# Interface mutations in a nanobody against a bacterial Rieske domain-containing protein

The target was a bacterial Rieske domain-containing protein: MSQRIKMCQVNELPAGRVVEKRIMARRVAVFNDRGTFYAIESDCKHMKASLAAGEVAEGVVTCRWHQWKYDLRTGECLGRPGMRLRTYPVEIVDDTIILVV

The starting nanobody, numbered sequentially rather than by an antibody scheme, was: QVQLVESGGGLVQAGGSLRLSCAASGYTFSIDEIGWFRQAPGKEREGVAAMIRRDGSELYADSVKGRFTISRDKGKNTVYLQMDSLKPEDTATYYCAALVTDPGGLLGFQWGQGTQVTVSS

Structure prediction before any mutation:
Amino acid sequence: MSQRIKMCQVNELPAGRVVEKRIMARRVAVFNDRGTFYAIESDCKHMKASLAAGEVAEGVVTCRWHQWKYDLRTGECLGRPGMRLRTYPVEIVDDTIILVV
Amino acid sequence: QVQLVESGGGLVQAGGSLRLSCAASGYTFSIDEIGWFRQAPGKEREGVAAMIRRDGSELYADSVKGRFTISRDKGKNTVYLQMDSLKPEDTATYYCAALVTDPGGLLGFQWGQGTQVTVSS
């Protein structure tokens, strides 16, 4: 059974802004990469620093503190096979960004 | 809008100490993470030290561990970097940076303008 969680309005999330919410035992962040929105677990695997502090470029979020990189579509940690963050489907309904859990 | 203003940089001899300050100002904000980055000429910007609000942890780059200490003024939005036993390799522009939450609950990463630290041999 999936849940739909309202995260924010599209116009509230320009590039460089991030919305983050606790979803059960995880924190999930939505990033804007060139107009496409991605939802990914936001606790970096290296340390518990938030990927909401990360830099987004070309489908990749980079943790600013330790430079670990994650593919926004797959959650895969680049250069570290088998280390992956959970990703979540995102829907846009009436300019509202919806997380599908 | 949050503004981050660094101070305390300068020229110091190897083995010396400096204390950097970062004052954060702005109406109604919260700071989730705050710390220091540095960038030497020809190198990429790297994290130096940070305070992580999620679990209260302090992070340090391996190259500064045991020599640098991050701290925060209680009740104020000022963060310090105490830099002891300075080496020429510590020469860089030091930037304060923070993950901040605005009144609407959205997060953004903010940079200060930087302060120069030069360590002579």

All structures and changes in binding were predicted computationally, and none was confirmed by measurement.

## CDR3 and its neighbours

Once the binder carried tryptophan in place of Leu99 and tyrosine in place of both Asp102 and Leu106, predicted binding became far weaker. The leucines had rested on the target's Ala52, Ala53, Glu12 and Val19, and Asp102 had formed a salt bridge with target Arg17. No reliable complex emerged to show what replaced these contacts.

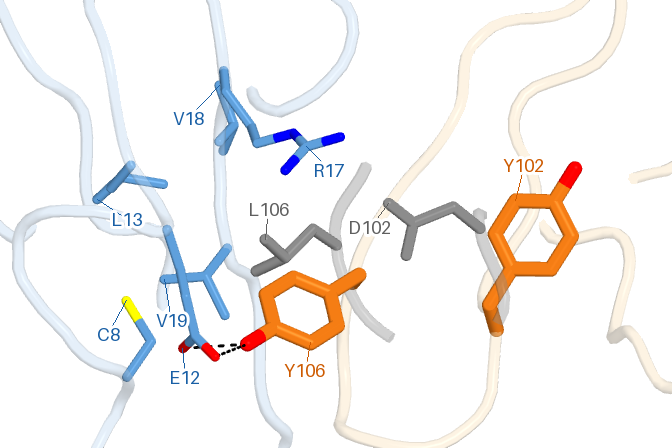
Tyrosine in place of Leu106 and Asp102, with old side chains gray, new ones orange and target residues, including Glu12, Arg17 and Val19, blue. These views use one predicted model apiece and draw its polar contacts as dashes; only those that persist from model to model count as bonds in the text.

The next candidate had valine in place of Gly35 and Leu107 and tyrosine in place of Leu99, and its computed binding was weaker than that of the parent sequence, the best design so far. Tyr99 hydrogen-bonded to target Glu20 and both valines added packing, but the binder shifted, and its Glu33 lost a hydrogen bond to the target's Ser50 backbone. Such losses may have outweighed the gains.

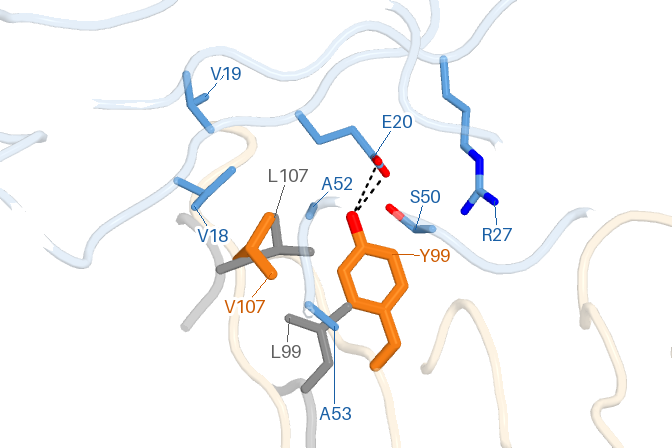
Valine in place of Leu107 and tyrosine in place of Leu99, near target Val18, Glu20 and Ala52.

Tyrosine in place of Gly108 enhanced predicted binding and entered the parent sequence. Glycine had only grazed target Gly16, whereas the ring lay against target Arg17, whose long, flat-ended side chain probably suited an aromatic partner.

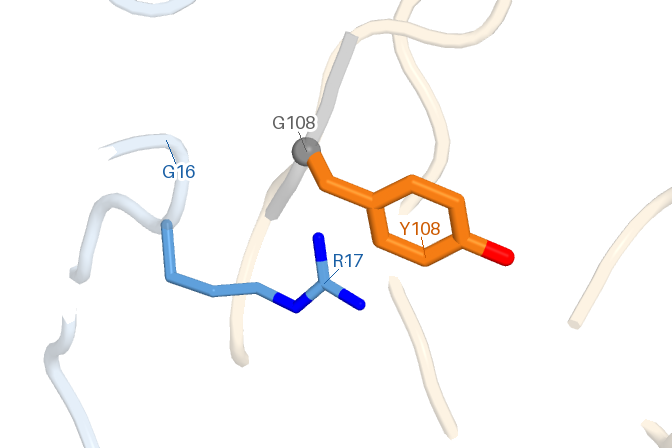
Tyrosine in place of Gly108, beside target Gly16 and Arg17.

## CDR2 and the surface around target Trp65

A candidate with serine in place of Gly35 and Leu59 and threonine in place of Asp55 was predicted to associate far less readily, and could not be placed reliably. Leu59 had covered the target's Met47 and Trp65, and Asp55 had paired with target Lys48. Small, neutral polar residues presumably filled neither role.

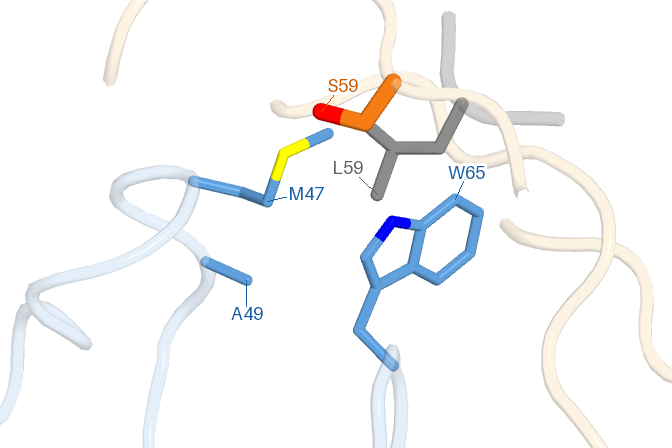
Serine in place of Leu59, near target Met47 and Trp65.

With leucine in place of Ile34 and Ser57 and valine in place of Asp55, the nanobody became a weaker binder in the model. Both leucines scarcely reached the target, and Val55 gave up the salt bridge to target Lys48. That loss may have contributed, but it was not isolated.

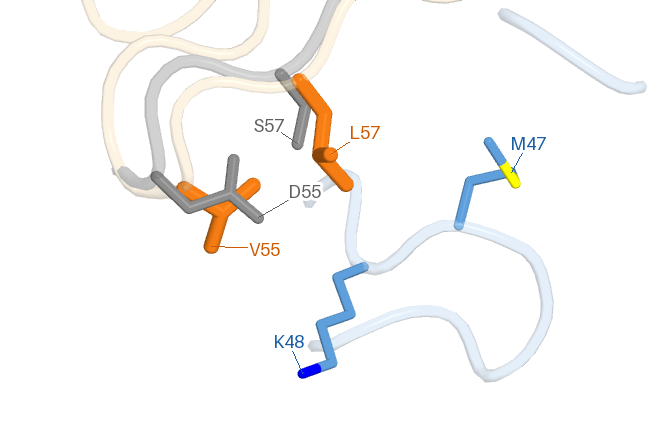
Valine in place of Asp55 and leucine in place of Ser57, near target Met47 and Lys48.

## CDR3 at target Val18 and Ala52

For phenylalanine in place of Leu99, computed binding was weaker than the parent's. The ring kept leucine's contacts with target Ala52 and Ala53, but the binder's Phe109 left Ala53, perhaps because the two rings competed for space.

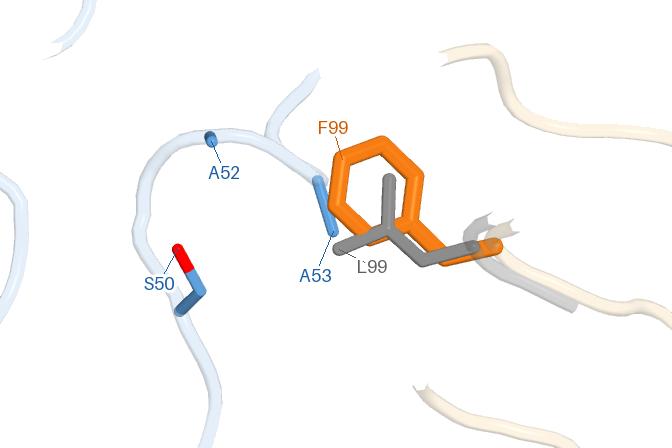
Phenylalanine in place of Leu99, beside target Ala52 and Ala53.

Arginine in place of Leu107 diminished predicted binding. It retained the backbone hydrogen bond to target Val18 and gained a salt bridge with target Glu20, but also approached the target's Arg27, where repulsion may have outweighed the attraction.

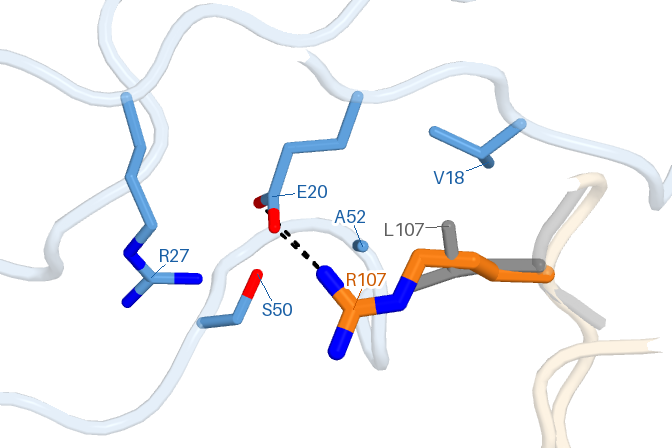
Arginine in place of Leu107, near target Val18, Glu20 and Arg27.

## The flanks of target Trp65

The candidate with proline in place of Gly35 and isoleucine in place of Leu59 was expected to associate far less readily, and yielded no dependable complex. Gly35 had just reached target Trp65, and Leu59 had packed against it. A rigid proline or a β-branched side chain may have fitted poorly there.

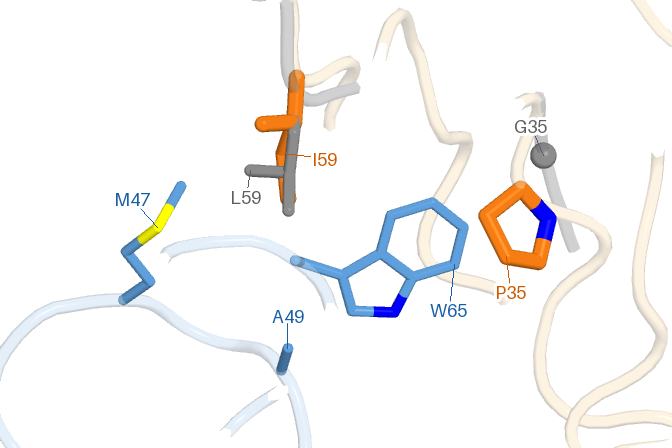
Isoleucine in place of Leu59 and proline in place of Gly35, overlaid on the parent's pose near target Met47 and Trp65.

Once tyrosine stood in place of Leu99 and Phe109 and proline in place of Leu107, predicted binding became far weaker, with no trustworthy placement. Proline lacks an amide hydrogen and may have disrupted backbone pairing with target Val18, although the tyrosines also altered residues that had rested on target Ala53.

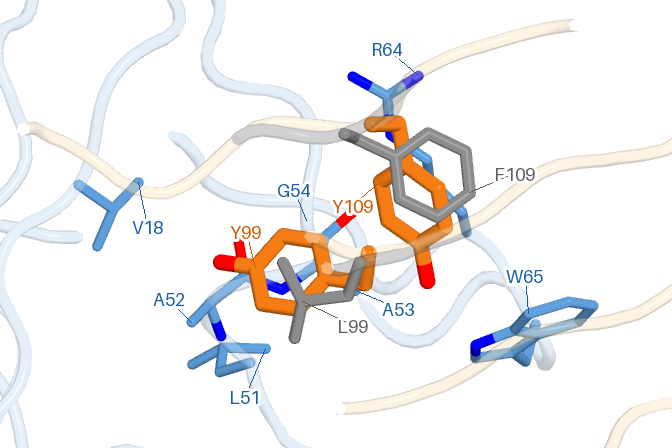
Tyrosine in place of Leu99 and Phe109, overlaid on the parent's pose near target Ala53, Arg64 and Trp65.

## The CDR2 rim and the CDR3 tip

With alanine in place of Arg54, lysine in place of Asp55 and threonine in place of Asp102, computed binding was on par with that of the parent sequence, which was retained. Salt bridges to target Asp43 and Lys48 disappeared, while the binder's Arg53 found target Glu20; position 102 had no stable contact before or after. The lost bridges therefore appeared dispensable or replaceable.

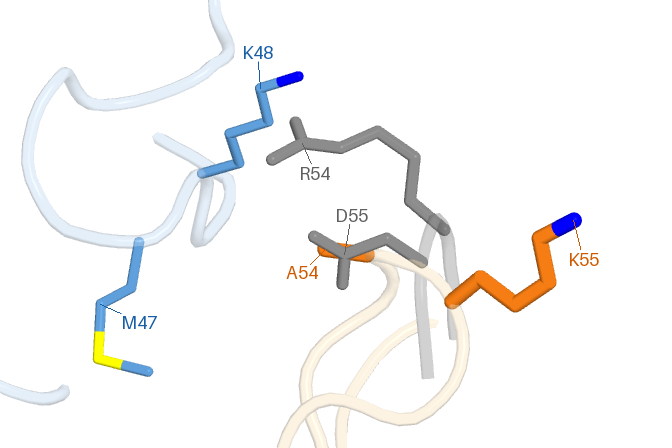
Alanine in place of Arg54 and lysine in place of Asp55, near target Met47 and Lys48, with the parent overlaid on the new pose.

Isoleucine in place of Ser57, phenylalanine in place of Leu59 and asparagine in place of Leu106 greatly diminished predicted binding. Phe59 still met target Trp65 but left Met47, and Asn106 only brushed the target's Glu12 and Val19, where leucine had packed. A polar amide probably suited that patch poorly.

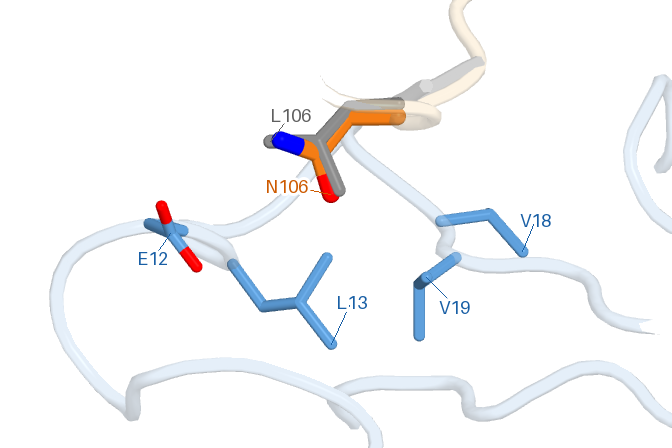
Asparagine in place of Leu106, near target Glu12, Leu13 and Val19.

A candidate with phenylalanine in place of Ile52 and isoleucine in place of Leu106 was predicted to associate more readily, and became the parent sequence. Phe52 kept target Ala49 and also reached Trp65, while Ile106 extended from the target's Glu12 and Val19 to its Cys8, Leu13 and Arg17. Either gain in packing could have been responsible.

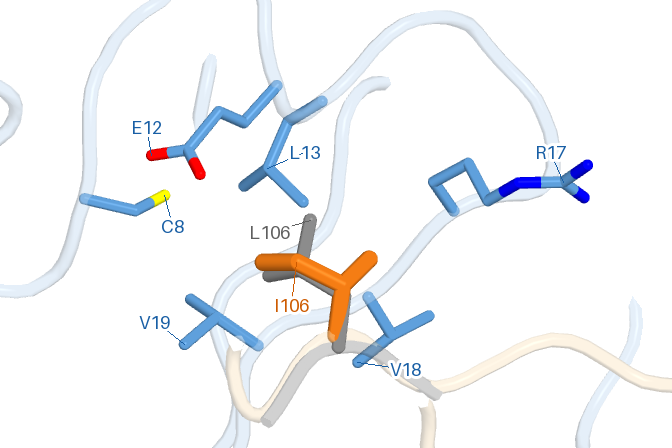
Isoleucine in place of Leu106, among target Cys8, Glu12, Leu13, Arg17 and Val19.

## The centre of the interface

Once arginine was introduced in place of Glu33, the modelled nanobody became a far weaker binder. Glutamate had hydrogen-bonded to the target's Ser50 backbone and Trp65. Arginine made neither bond and lay near the like-charged target Arg27, and the binder shifted, suggesting that this site needed a hydrogen-bond acceptor.

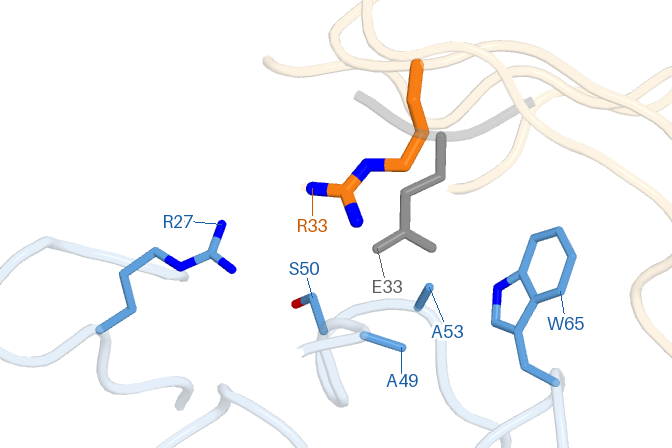
Arginine in place of Glu33, near target Arg27, Ser50 and Trp65.

Another candidate combined alanine in place of Gly35, phenylalanine in place of Tyr108 and tryptophan in place of Phe109, and its computed binding was far weaker. Phe108 stayed on target Arg17, and Trp109 hydrogen-bonded to the target's Ala53 backbone. However, binder positions 37 and 109 lost target Trp65 and Glu33 lost its bond to target Ser50, possibly through crowding.

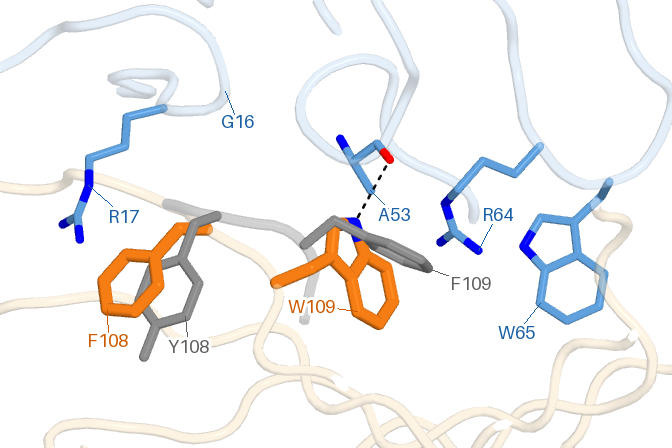
Tryptophan in place of Phe109 and phenylalanine in place of Tyr108, near target Arg17, Ala53 and Arg64.

Asparagine in place of Ala50 diminished predicted binding. It touched target Trp65 as alanine had, but the binder's Phe52 lost that tryptophan and its Arg54 lost a salt bridge to target Glu20. The larger, polar side chain may have disturbed its neighbours.

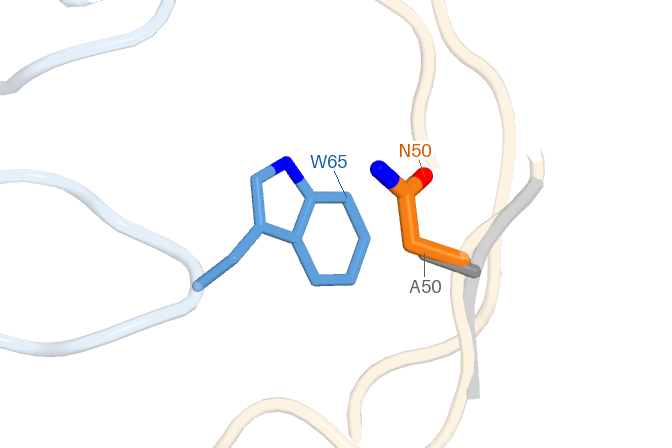
Asparagine in place of Ala50, beside target Trp65.

## The loops around target Val18, Glu20 and Asp43

The candidate with glutamate in place of Asp32, phenylalanine in place of Leu99 and lysine in place of Leu107 was expected to associate more readily, and all three mutations were carried forward. Glu32 made no stable contact, Phe99 added target Val18 to Ala52 and Ala53, and Lys107 kept the backbone bond to target Val18 and the packing on Glu20. Phe99 alone had been unfavourable in an earlier parent, so context evidently mattered, but the contacts did not fully explain the gain.

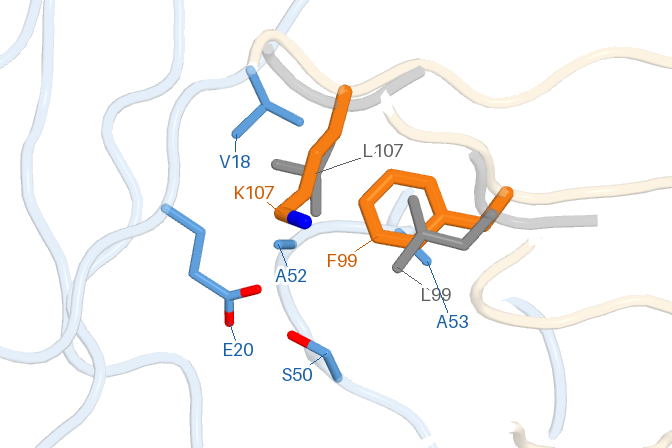
Lysine in place of Leu107 and phenylalanine in place of Leu99, near target Val18, Glu20 and Ala52.

With arginine in place of Gly35, glutamate in place of Arg54 and tyrosine in place of Phe109, predicted binding became far weaker and no credible complex formed. Arg54 had paired with target Asp43, which glutamate would tend to repel. Added bulk beside the target's Arg64 and Trp65 was another plausible cause.

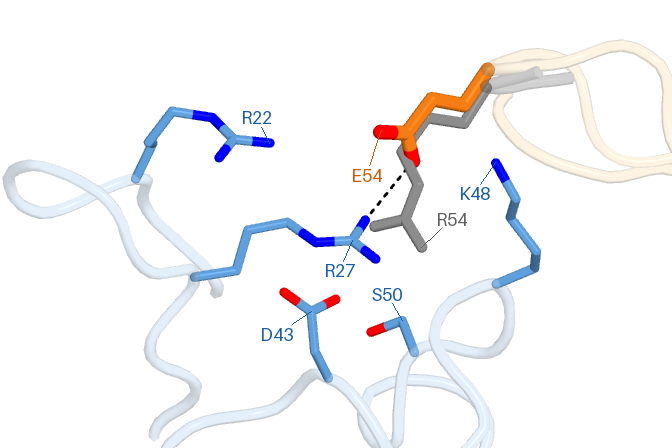
Glutamate in place of Arg54, near target Arg27 and Asp43.

For glycine in place of Ser30, computed binding about matched that of the parent sequence, and the mutation was not kept. Neither residue engaged the target steadily, and a new salt bridge between the binder's Lys107 and target Glu20 brought no evident benefit.

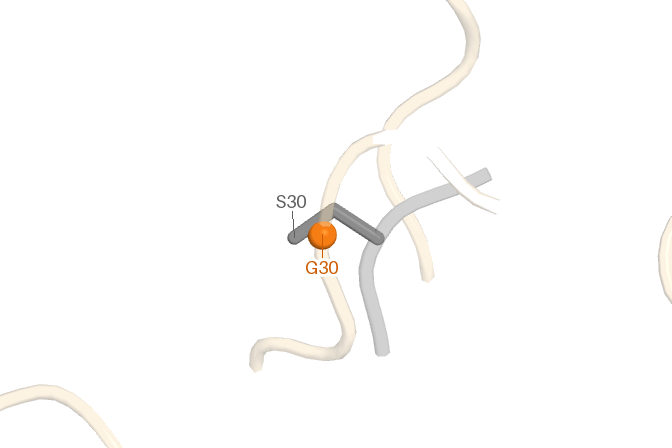
Glycine in place of Ser30, with no target residue close enough to draw.

Proline in place of Ile106 and valine in place of Lys107 greatly diminished predicted binding. The broad packing of Ile106 shrank to a glancing contact with target Arg17, the backbone bond to target Val18 vanished, and the binder's Tyr108 left Arg17. This stretch of CDR3 appeared to have loosened as a unit.

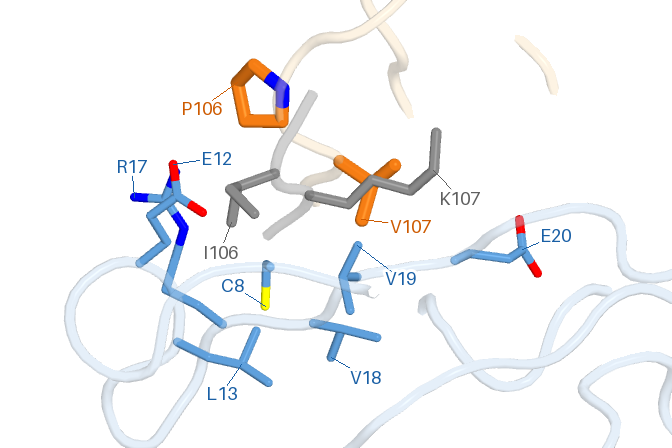
Proline in place of Ile106 and valine in place of Lys107, near target Arg17, Val18 and Val19.

## The interface as a whole

The best design carried Glu32, Phe52, Phe99, Ile106, Lys107 and Tyr108. Its interface was modelled with confidence, and its predicted binding was far stronger than that of the starting nanobody.

Its sequence was: QVQLVESGGGLVQAGGSLRLSCAASGYTFSIEEIGWFRQAPGKEREGVAAMFRRDGSELYADSVKGRFTISRDKGKNTVYLQMDSLKPEDTATYYCAAFVTDPGGIKYFQWGQGTQVTVSS

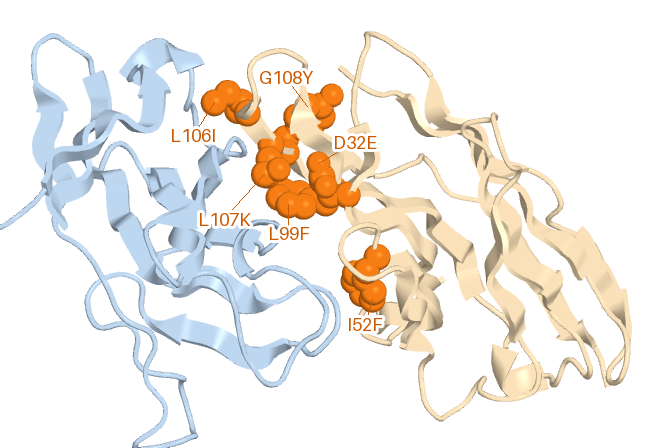
The final complex, with the target pale blue, the binder pale orange and side chains differing from the start as orange spheres.

At the centre, the predictions favoured a binder with glutamate at 33, hydrogen-bonded to the target's Ser50 and Trp65. Around that tryptophan they preferred small residues at binder positions 35 and 50 and hydrophobic ones at 37, 52 and 59, with Phe109 against target Arg64. In CDR3 they favoured a branched aliphatic residue at 106, a backbone at 107 able to pair with target Val18, and tyrosine at 108 on target Arg17, the only gain traced to a single mutation. Phe99 and Lys107 were favoured only as tested together with Glu32.

The predictions disfavoured arginine at 33 or 107, near target Arg27, and asparagine at 50. They also argued against proline at 106 or 107, a polar residue at 106, and replacing the binder's Gly35, Leu59 or Phe109, although that evidence came only from combined mutations. Overall, close packing and preserved hydrogen bonds appeared to matter more than additional salt bridges.